User: The target is a DUF6841 domain-containing protein from Alphaproteobacteria, possibly just one domain of it.

Target sequence: MDAQVRKLFERYERLFRKSLAGDADMDEVTSVYASAFIAASPAGIMVGKNDDQLKQAMEQGYARYRAIGTKEMRIRDVRISPIDEHHCVAHVAWTSIFARKGQTDVTIDFDVHYLVQKLAGEPKIFGWVSGDEQEVLRKHGIA

Starting nanobody, numbered sequentially: DVQLQASGGGSVQAGGSLRLSCVASQNITDKFLMGWYRQVPGSQRERVALIHEYLTSYAGSVEGRFTISRDNAKNSIYLQMNNLKPEDSAVYYCRASYRKEYWGQGTQVTVSS

Structure prediction before any mutation:
């Protein structure tokens, strides 16, 4: 499971990169998520469904990432905490790079903790906990 | 602090439609978890619909009939309520949260048989 989960996040990173470039298929992008999932952050808790509305919303979200100057999203590290044979927490360390017109790029590091399930098929993300990334962006003048 | 102004309540016959609006005093609708709750006297407020980033969520009793949406340029969220039933009668409240929560004043929805 460990190797398969690492491959999931390698694929997630590549799809993120393609989406920032405007080249991604939203079917591929959403294929990393389970049919339903929970998202927690300082804003609260949301329950989501992996449906056509999600695909449309994510396409709009990537357009916004491009508009605020998001140049790159890459993974620095994946640390896996197993729960049982089919479940783990993937602690993913992300680096984001934002271009600013006429200025040096801004680099922001943040962590997201993903709940991952693998039964018979490919591993899927069924939830995550994110930090206060919006406040960090605001402090750097990006959002 | 964030201030929320809800509007659009009223009286309709069963099967009718209403559209609620909530205007925020600041540019928050793209970052805060926003939503609608409702309350019948003597009961707790119950979640109706939430929106945050690219995710939406609905109470089972309203799924397929109610739609939450937002217009970030107007600092607003909306609740389109179709095929209303008498059990949808309640005071509807707008809520926003980021670390702490903010509530709007309620708007009354009354659905007649």

Expert: All structures and binding outcomes here are computed predictions, not measurements.

User: What happens with proline in place of the nanobody's Leu33, in CDR1, and leucine in place of Arg99, in CDR3?

Expert: This variant is predicted to be severely damaging, and it has no reliable docked position. In the starting design, Leu33 rests on target Ala43, Gly44 and Met46, while Arg99 forms a salt bridge with target Asp132 and a backbone hydrogen bond with Pro42. Proline constrains the backbone and leucine cannot pair with an acid, so either could be responsible.

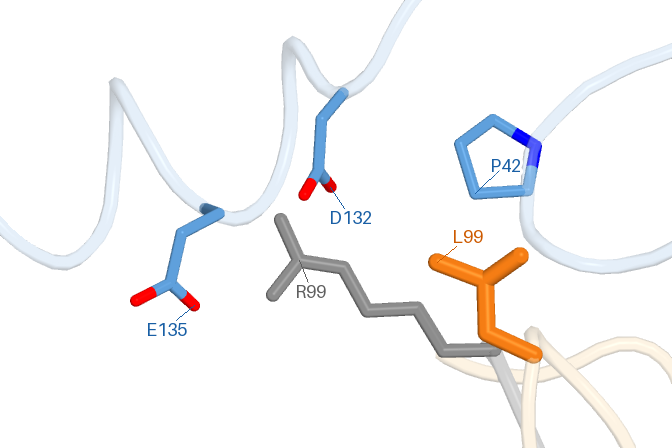
Leucine in place of Arg99 near target Pro42, Asp132 and Glu135, overlaid on the earlier pose, with the old side chain gray, the new one orange and target residues blue. In every panel, a dashed line is a polar contact in that particular model; the text goes by what most predictions agree on, which may be fewer bonds.

User: What about phenylalanine in place of Leu50, in CDR2?

Expert: The calculation strongly disfavors it. Leu50 lies against Met46 on a target strand, whereas the variant finds no dependable binding arrangement. Both side chains are hydrophobic, so the larger, rigid ring may simply not fit.

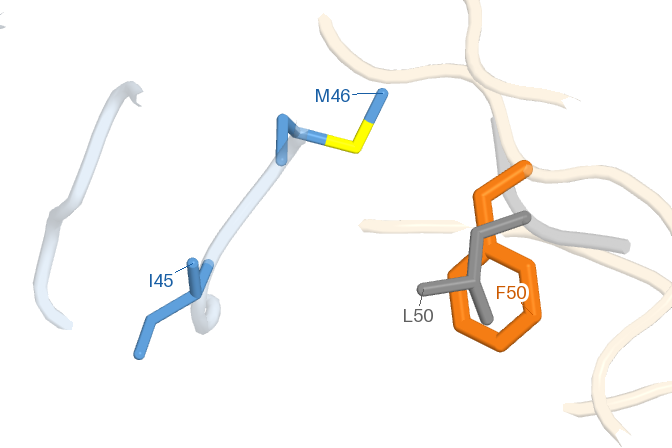
Phenylalanine in place of Leu50, with target Ile45 and Met46.

User: And tryptophan in place of Leu55, also in CDR2?

Expert: That is predicted to be damaging. Leu55 sits against target Phe37 and Met46, but the variant docks differently, with tryptophan meeting target Arg11, Glu28 and Ser31. The original hydrophobic spot probably cannot accommodate such bulk.

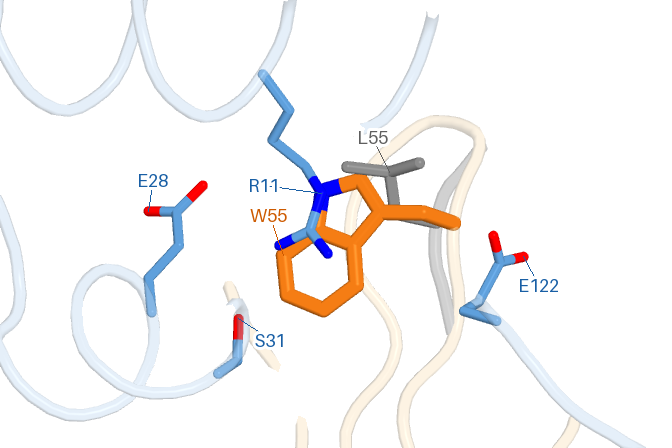
Tryptophan in place of Leu55 near target Arg11, Glu28 and Ser31, with the old binder overlaid on the new pose.

User: How does aspartate in place of Arg99 fare?

Expert: It is disfavored by the calculation. The backbone hydrogen bond to target Pro42 survives, but the salt bridge to Asp132 disappears. Putting a negative charge near this acidic patch likely adds to the cost.

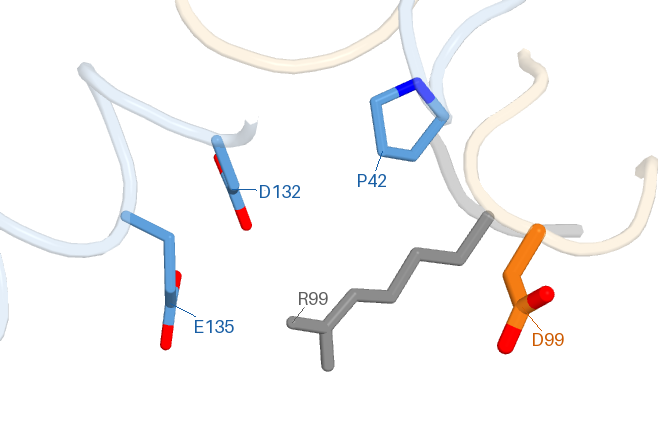
Aspartate in place of Arg99, with target Pro42, Asp132 and Glu135.

User: What does arginine in place of Lys31 do in CDR1?

Expert: It is predicted to be advantageous, and this variant becomes the running best. Lysine touches target Gln134, while arginine lies against Arg138 on the same helix, and the nanobody's Glu53 gains a hydrogen bond to Gln134. The new packing and bond may outweigh the closeness of two positive charges.

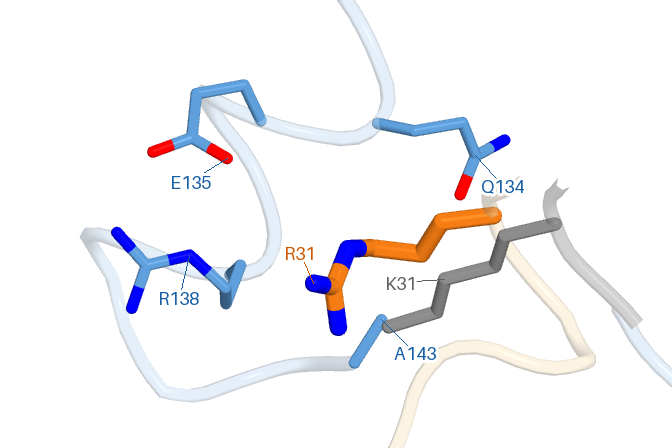
Arginine in place of Lys31, with target Gln134, Glu135 and Arg138.

User: From there, what about glutamine in place of Arg31 and tryptophan in place of Thr56, in CDR2?

Expert: The pair is predicted to be damaging. Position 31 leaves target Arg138 for Gln134. Tryptophan keeps threonine's hydrogen bond to target Gln53 and adds packing against Gln53 and Ala57. Losing the Arg138 contact may matter, but the two effects cannot be separated.

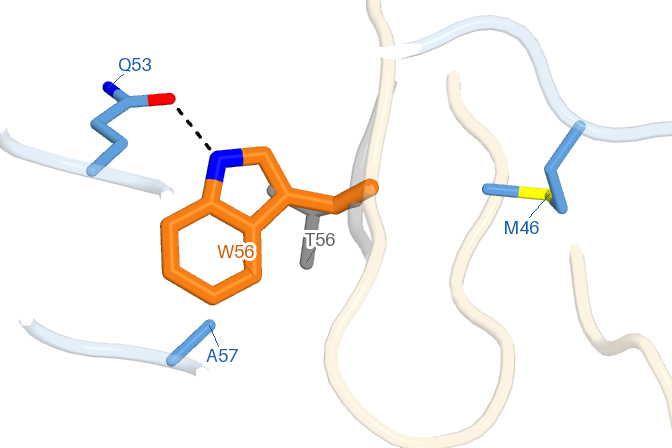
Tryptophan in place of Thr56, with target Met46, Gln53 and Ala57.

User: And glutamine in place of Tyr98, in CDR3?

Expert: It is predicted to be tolerated, with no clear gain, so the running best keeps tyrosine. Glutamine preserves the contact with target Ala43 and the hydrogen bond to Asp132, but loses Pro42. The nanobody's Thr56 also loses its bond to target Gln53. A ring seems optional at position 98.

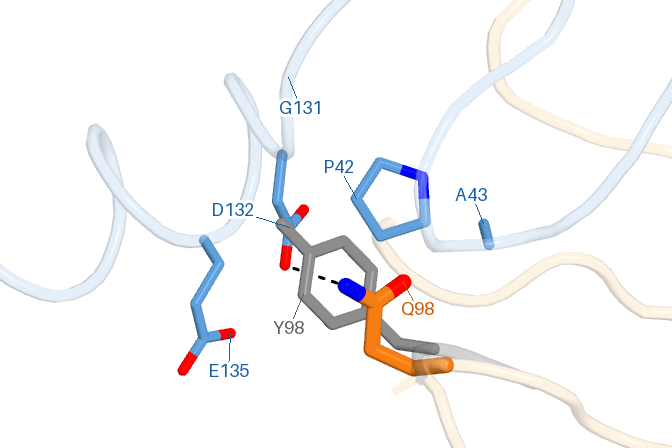
Glutamine in place of Tyr98, with target Pro42, Ala43 and Asp132.

User: How about isoleucine in place of Thr56 and asparagine in place of Ser57, both in CDR2?

Expert: The calculation favors this pair, and both enter the running best. Serine only grazes target Met46 and Val47, whereas asparagine nestles against both and hydrogen-bonds to the Val47 backbone. Isoleucine gives up the bond to target Gln53 and makes only light contact, while the nanobody's Tyr54 loses target Met58. An amide suits an exposed strand backbone, so asparagine plausibly drives the gain, though it is not tested alone.

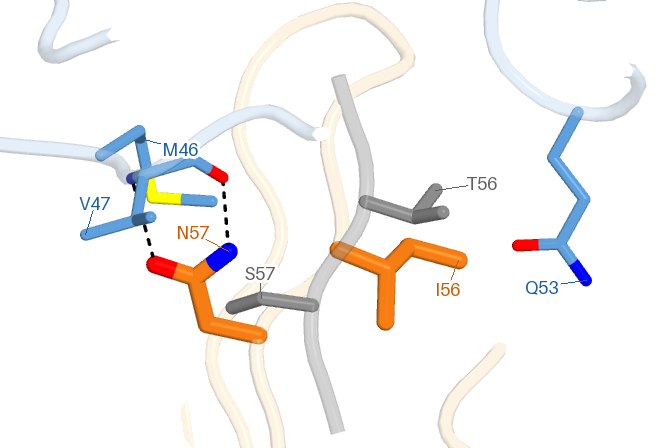
Isoleucine in place of Thr56 and asparagine in place of Ser57, with target Met46, Val47 and Gln53.

User: What if CDR2 takes phenylalanine in place of Tyr54, isoleucine in place of Leu55 and phenylalanine in place of Asn57?

Expert: Together they are predicted to be highly damaging. Position 54 shifts from target Ala57 and Gln60 to Met58. Isoleucine keeps target Phe37 and Met46 and adds Trp128, and the nanobody's Tyr58 reaches target Gln53. Phe57, however, merely brushes target Met46 and Val47, and its ring cannot make asparagine's backbone bond. That loss is one possible cause among three substitutions.

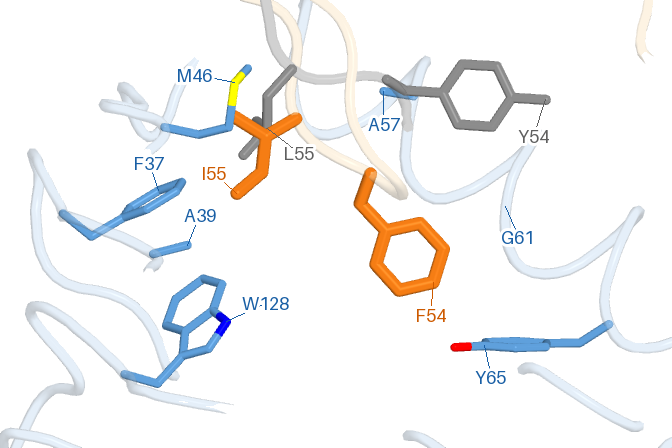
Phenylalanine in place of Tyr54 and isoleucine in place of Leu55, with target Phe37, Met46, Ala57 and Trp128.

User: What about isoleucine in place of Tyr98 and glycine in place of Arg99?

Expert: This variant is disfavored by the calculation. Isoleucine still touches target Pro42 and Ala43, but loses Glu135 and meets Asp132 without a hydrogen bond. Glycine keeps only the backbone bond to Pro42. The nanobody's Arg31 takes over the salt bridge to target Asp132 and contacts Gln134 and Glu135, while its Glu53 loses the bond to Gln134. This rearrangement apparently fails to compensate.

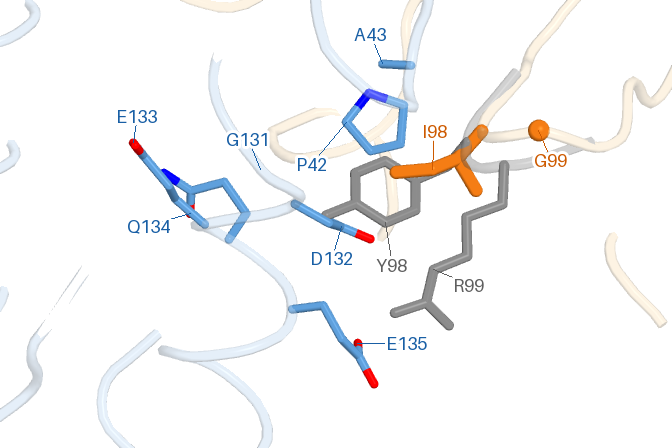
Isoleucine in place of Tyr98 and glycine in place of Arg99, with target Pro42, Ala43, Asp132 and Glu135.

User: And valine in place of Leu50 with lysine in place of Tyr98?

Expert: The calculation disfavors them heavily. Valine still touches target Met46, and lysine forms salt bridges with target Asp132 and Glu135, although it loses Pro42. The bond from the nanobody's Glu53 to target Gln134 also goes. These contacts do not readily explain so large a drop.

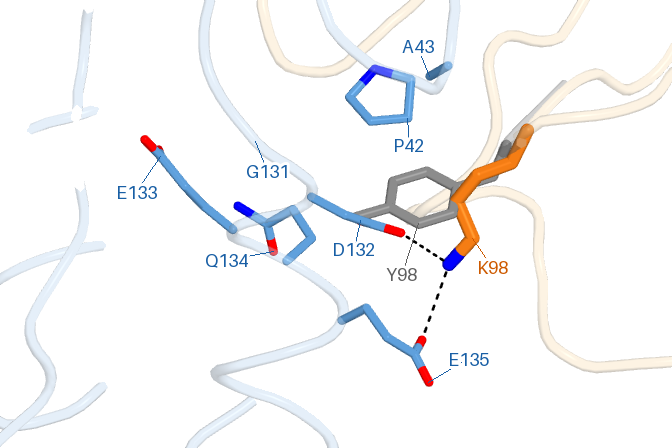
Lysine in place of Tyr98, with target Pro42, Ala43, Asp132 and Glu135.

User: In CDR1, what about valine in place of Thr29, glutamate in place of Asp30 and tyrosine in place of Arg31?

Expert: The combination is predicted to be advantageous, and all three join the running best. Position 29 has no lasting target contact either way, and glutamate preserves the salt bridge to target Arg64. Tyrosine lies against both target Gln134 and Arg138, removing the like-charge pairing. That is a plausible source of the gain, though no variant isolates it.

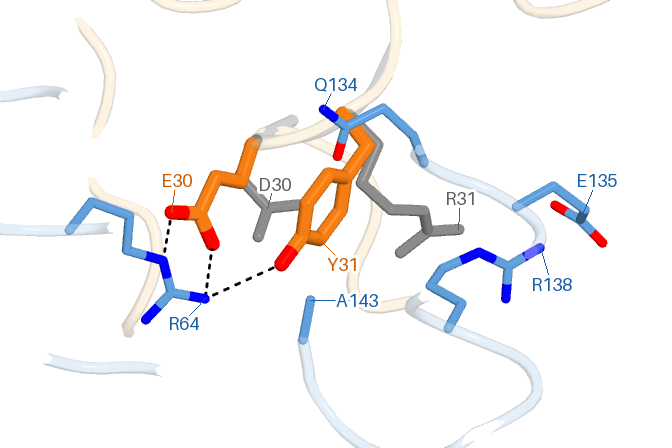
Glutamate in place of Asp30 and tyrosine in place of Arg31, with target Arg64, Gln134 and Arg138.

User: What happens with serine in place of Leu33, tyrosine in place of Ser97 and lysine in place of Tyr98?

Expert: They are predicted to be severely damaging, with no trustworthy complex emerging. In the running best, all three positions meet target Ala43: Leu33 and Tyr98 rest against it, and Ser97, in CDR3, hydrogen-bonds to its backbone. Shrinking one side chain, enlarging another and charging the third may spoil the fit around this loop.

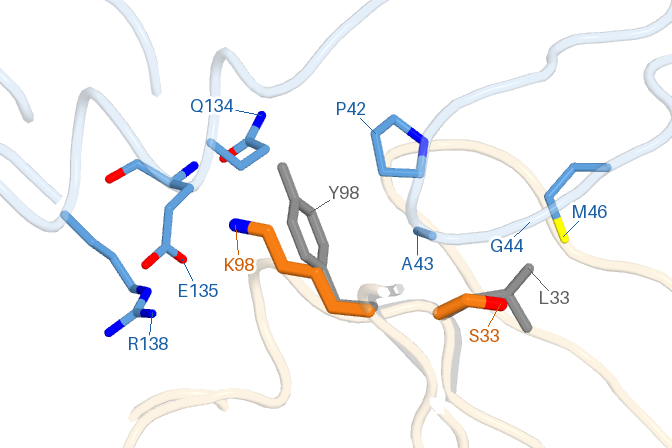
Serine in place of Leu33 and lysine in place of Tyr98 near target Ala43, Met46 and Glu135, overlaid on the earlier pose.

User: How about arginine in place of Ile56, methionine in place of Ser97 and histidine in place of Tyr98?

Expert: This set is strongly disfavored by the calculation. Methionine loses serine's bond to the target Ala43 backbone. Histidine keeps target Ala43 and the Asp132 bond but drops Pro42 and Glu135, and arginine settles against target Gln53. Elsewhere, Asn57 stops packing on target Met46 and Val47, Tyr54 trades target Gly61 for Leu54 and Met58, and the nanobody's Glu63 pairs with target Lys49. With such widespread shifts, no single cause can be assigned.

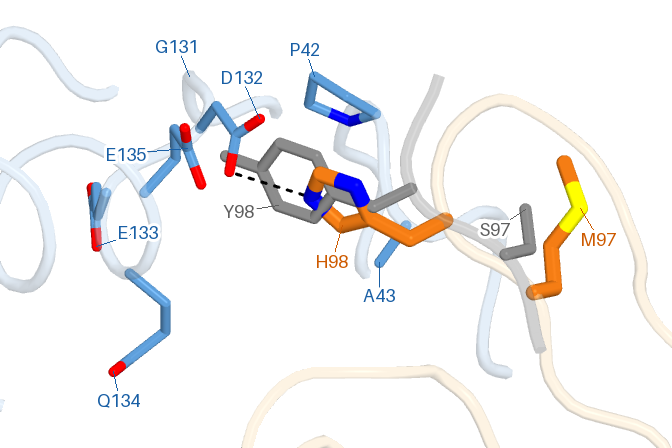
Methionine in place of Ser97 and histidine in place of Tyr98, with target Pro42, Ala43, Asp132 and Glu135.

User: And tryptophan in place of Tyr98?

Expert: It is predicted to be tolerated, about level with the running best, which keeps tyrosine. Tryptophan covers target Pro42, Ala43, Asp132 and Glu135 without the hydrogen bond to Asp132. The nanobody gains salt bridges from Glu30 to target Arg138 and from Arg99 to target Glu135, which may offset that loss.

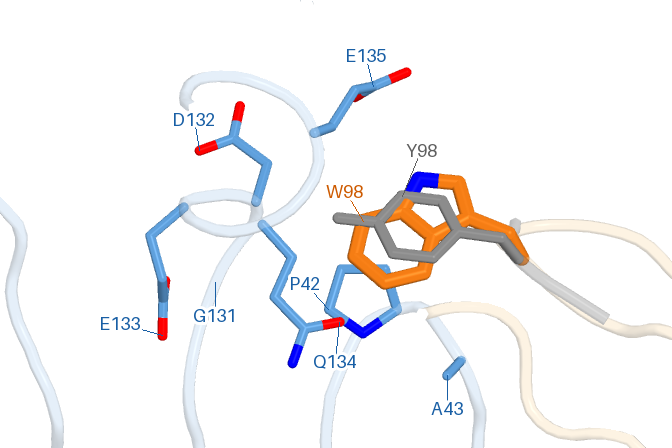
Tryptophan in place of Tyr98, with target Pro42, Ala43, Asp132 and Glu135.

User: What does alanine in place of Tyr54 do?

Expert: The calculation disfavors it. Tyrosine spans Ala57, Gln60 and Gly61 on a target helix, while alanine touches Ala57 and Met58. The nanobody's Ile56 gains packing on target Gln53, but Asn57 loses its packing on target Val47. A methyl group probably covers too little of the helix.

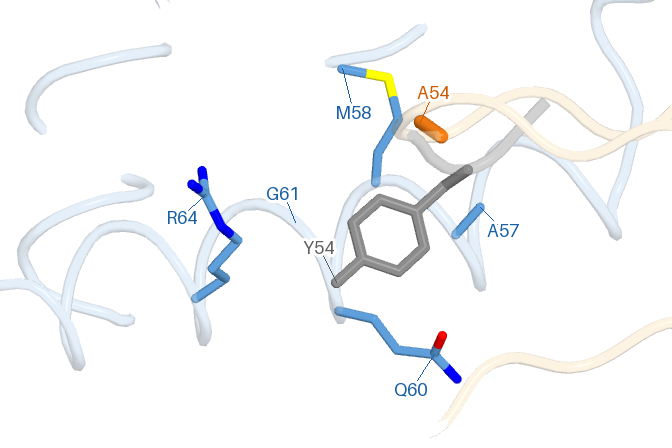
Alanine in place of Tyr54, with target Ala57, Met58, Gln60 and Gly61.

User: And alanine in place of Leu55?

Expert: That is predicted to be very damaging. Alanine keeps target Met46 but no longer reaches Phe37, and the nanobody's Tyr54 loses target Gly61. Since tryptophan is also disfavored here, the spot seems to need a hydrophobic side chain of about leucine's size.

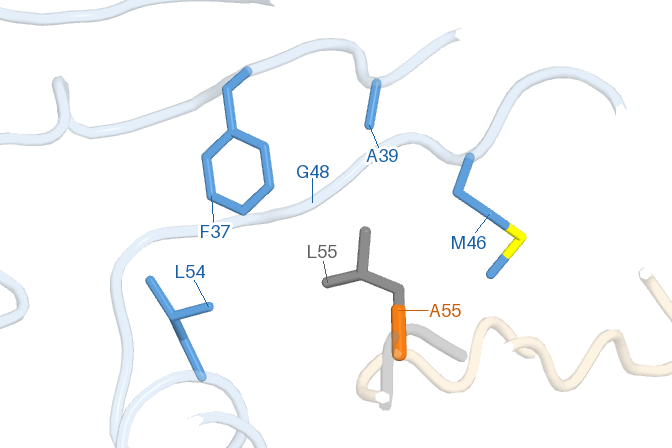
Alanine in place of Leu55, with target Phe37 and Met46.

User: Which design is best overall, and what does this target want from a binder?

Expert: The best carries Val29, Glu30, Tyr31, Ile56 and Asn57. It has a confidently modelled interface, and the calculation favors it far above the start.

Its sequence: DVQLQASGGGSVQAGGSLRLSCVASQNIVEYFLMGWYRQVPGSQRERVALIHEYLINYAGSVEGRFTISRDNAKNSIYLQMNNLKPEDSAVYYCRASYRKEYWGQGTQVTVSS

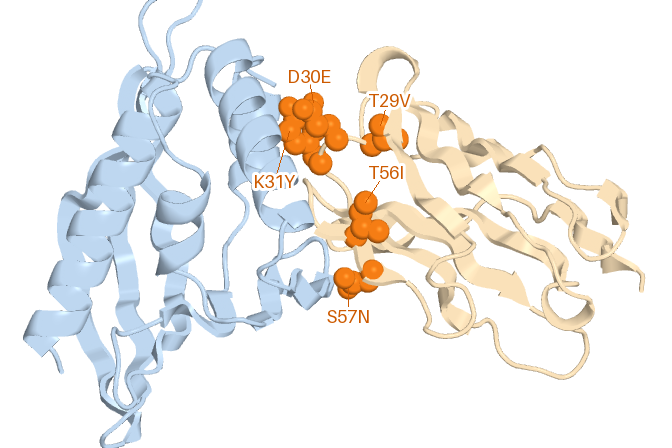
The whole final complex, with the target pale blue, the binder pale orange and side chains that differ from the start as orange spheres.

The predictions favor a closely fitted hydrophobic center, with the nanobody's Leu33, Leu50, His52 and Leu55 around target Met46, and Leu55 also reaching Phe37. Beside it, they favor side chains that bond to the target's backbone: Ser97 to Ala43 and Asn57 to Val47. The support for Leu33, Ser97 and Asn57 comes only from combined substitutions, and His52 is never varied.

Around that center, the favored design has an acid at position 30 for target Arg64, arginine at 99 for target Asp132, and tyrosines at 31 and 54 lying against target helices. Position 98 is more forgiving, accepting tyrosine, glutamine or tryptophan.

The predictions argue against a bulky ring at 50 or 55, alanine at 54 or 55, and an acid at 99. Extra contacts or salt bridges alone do not ensure better predicted binding.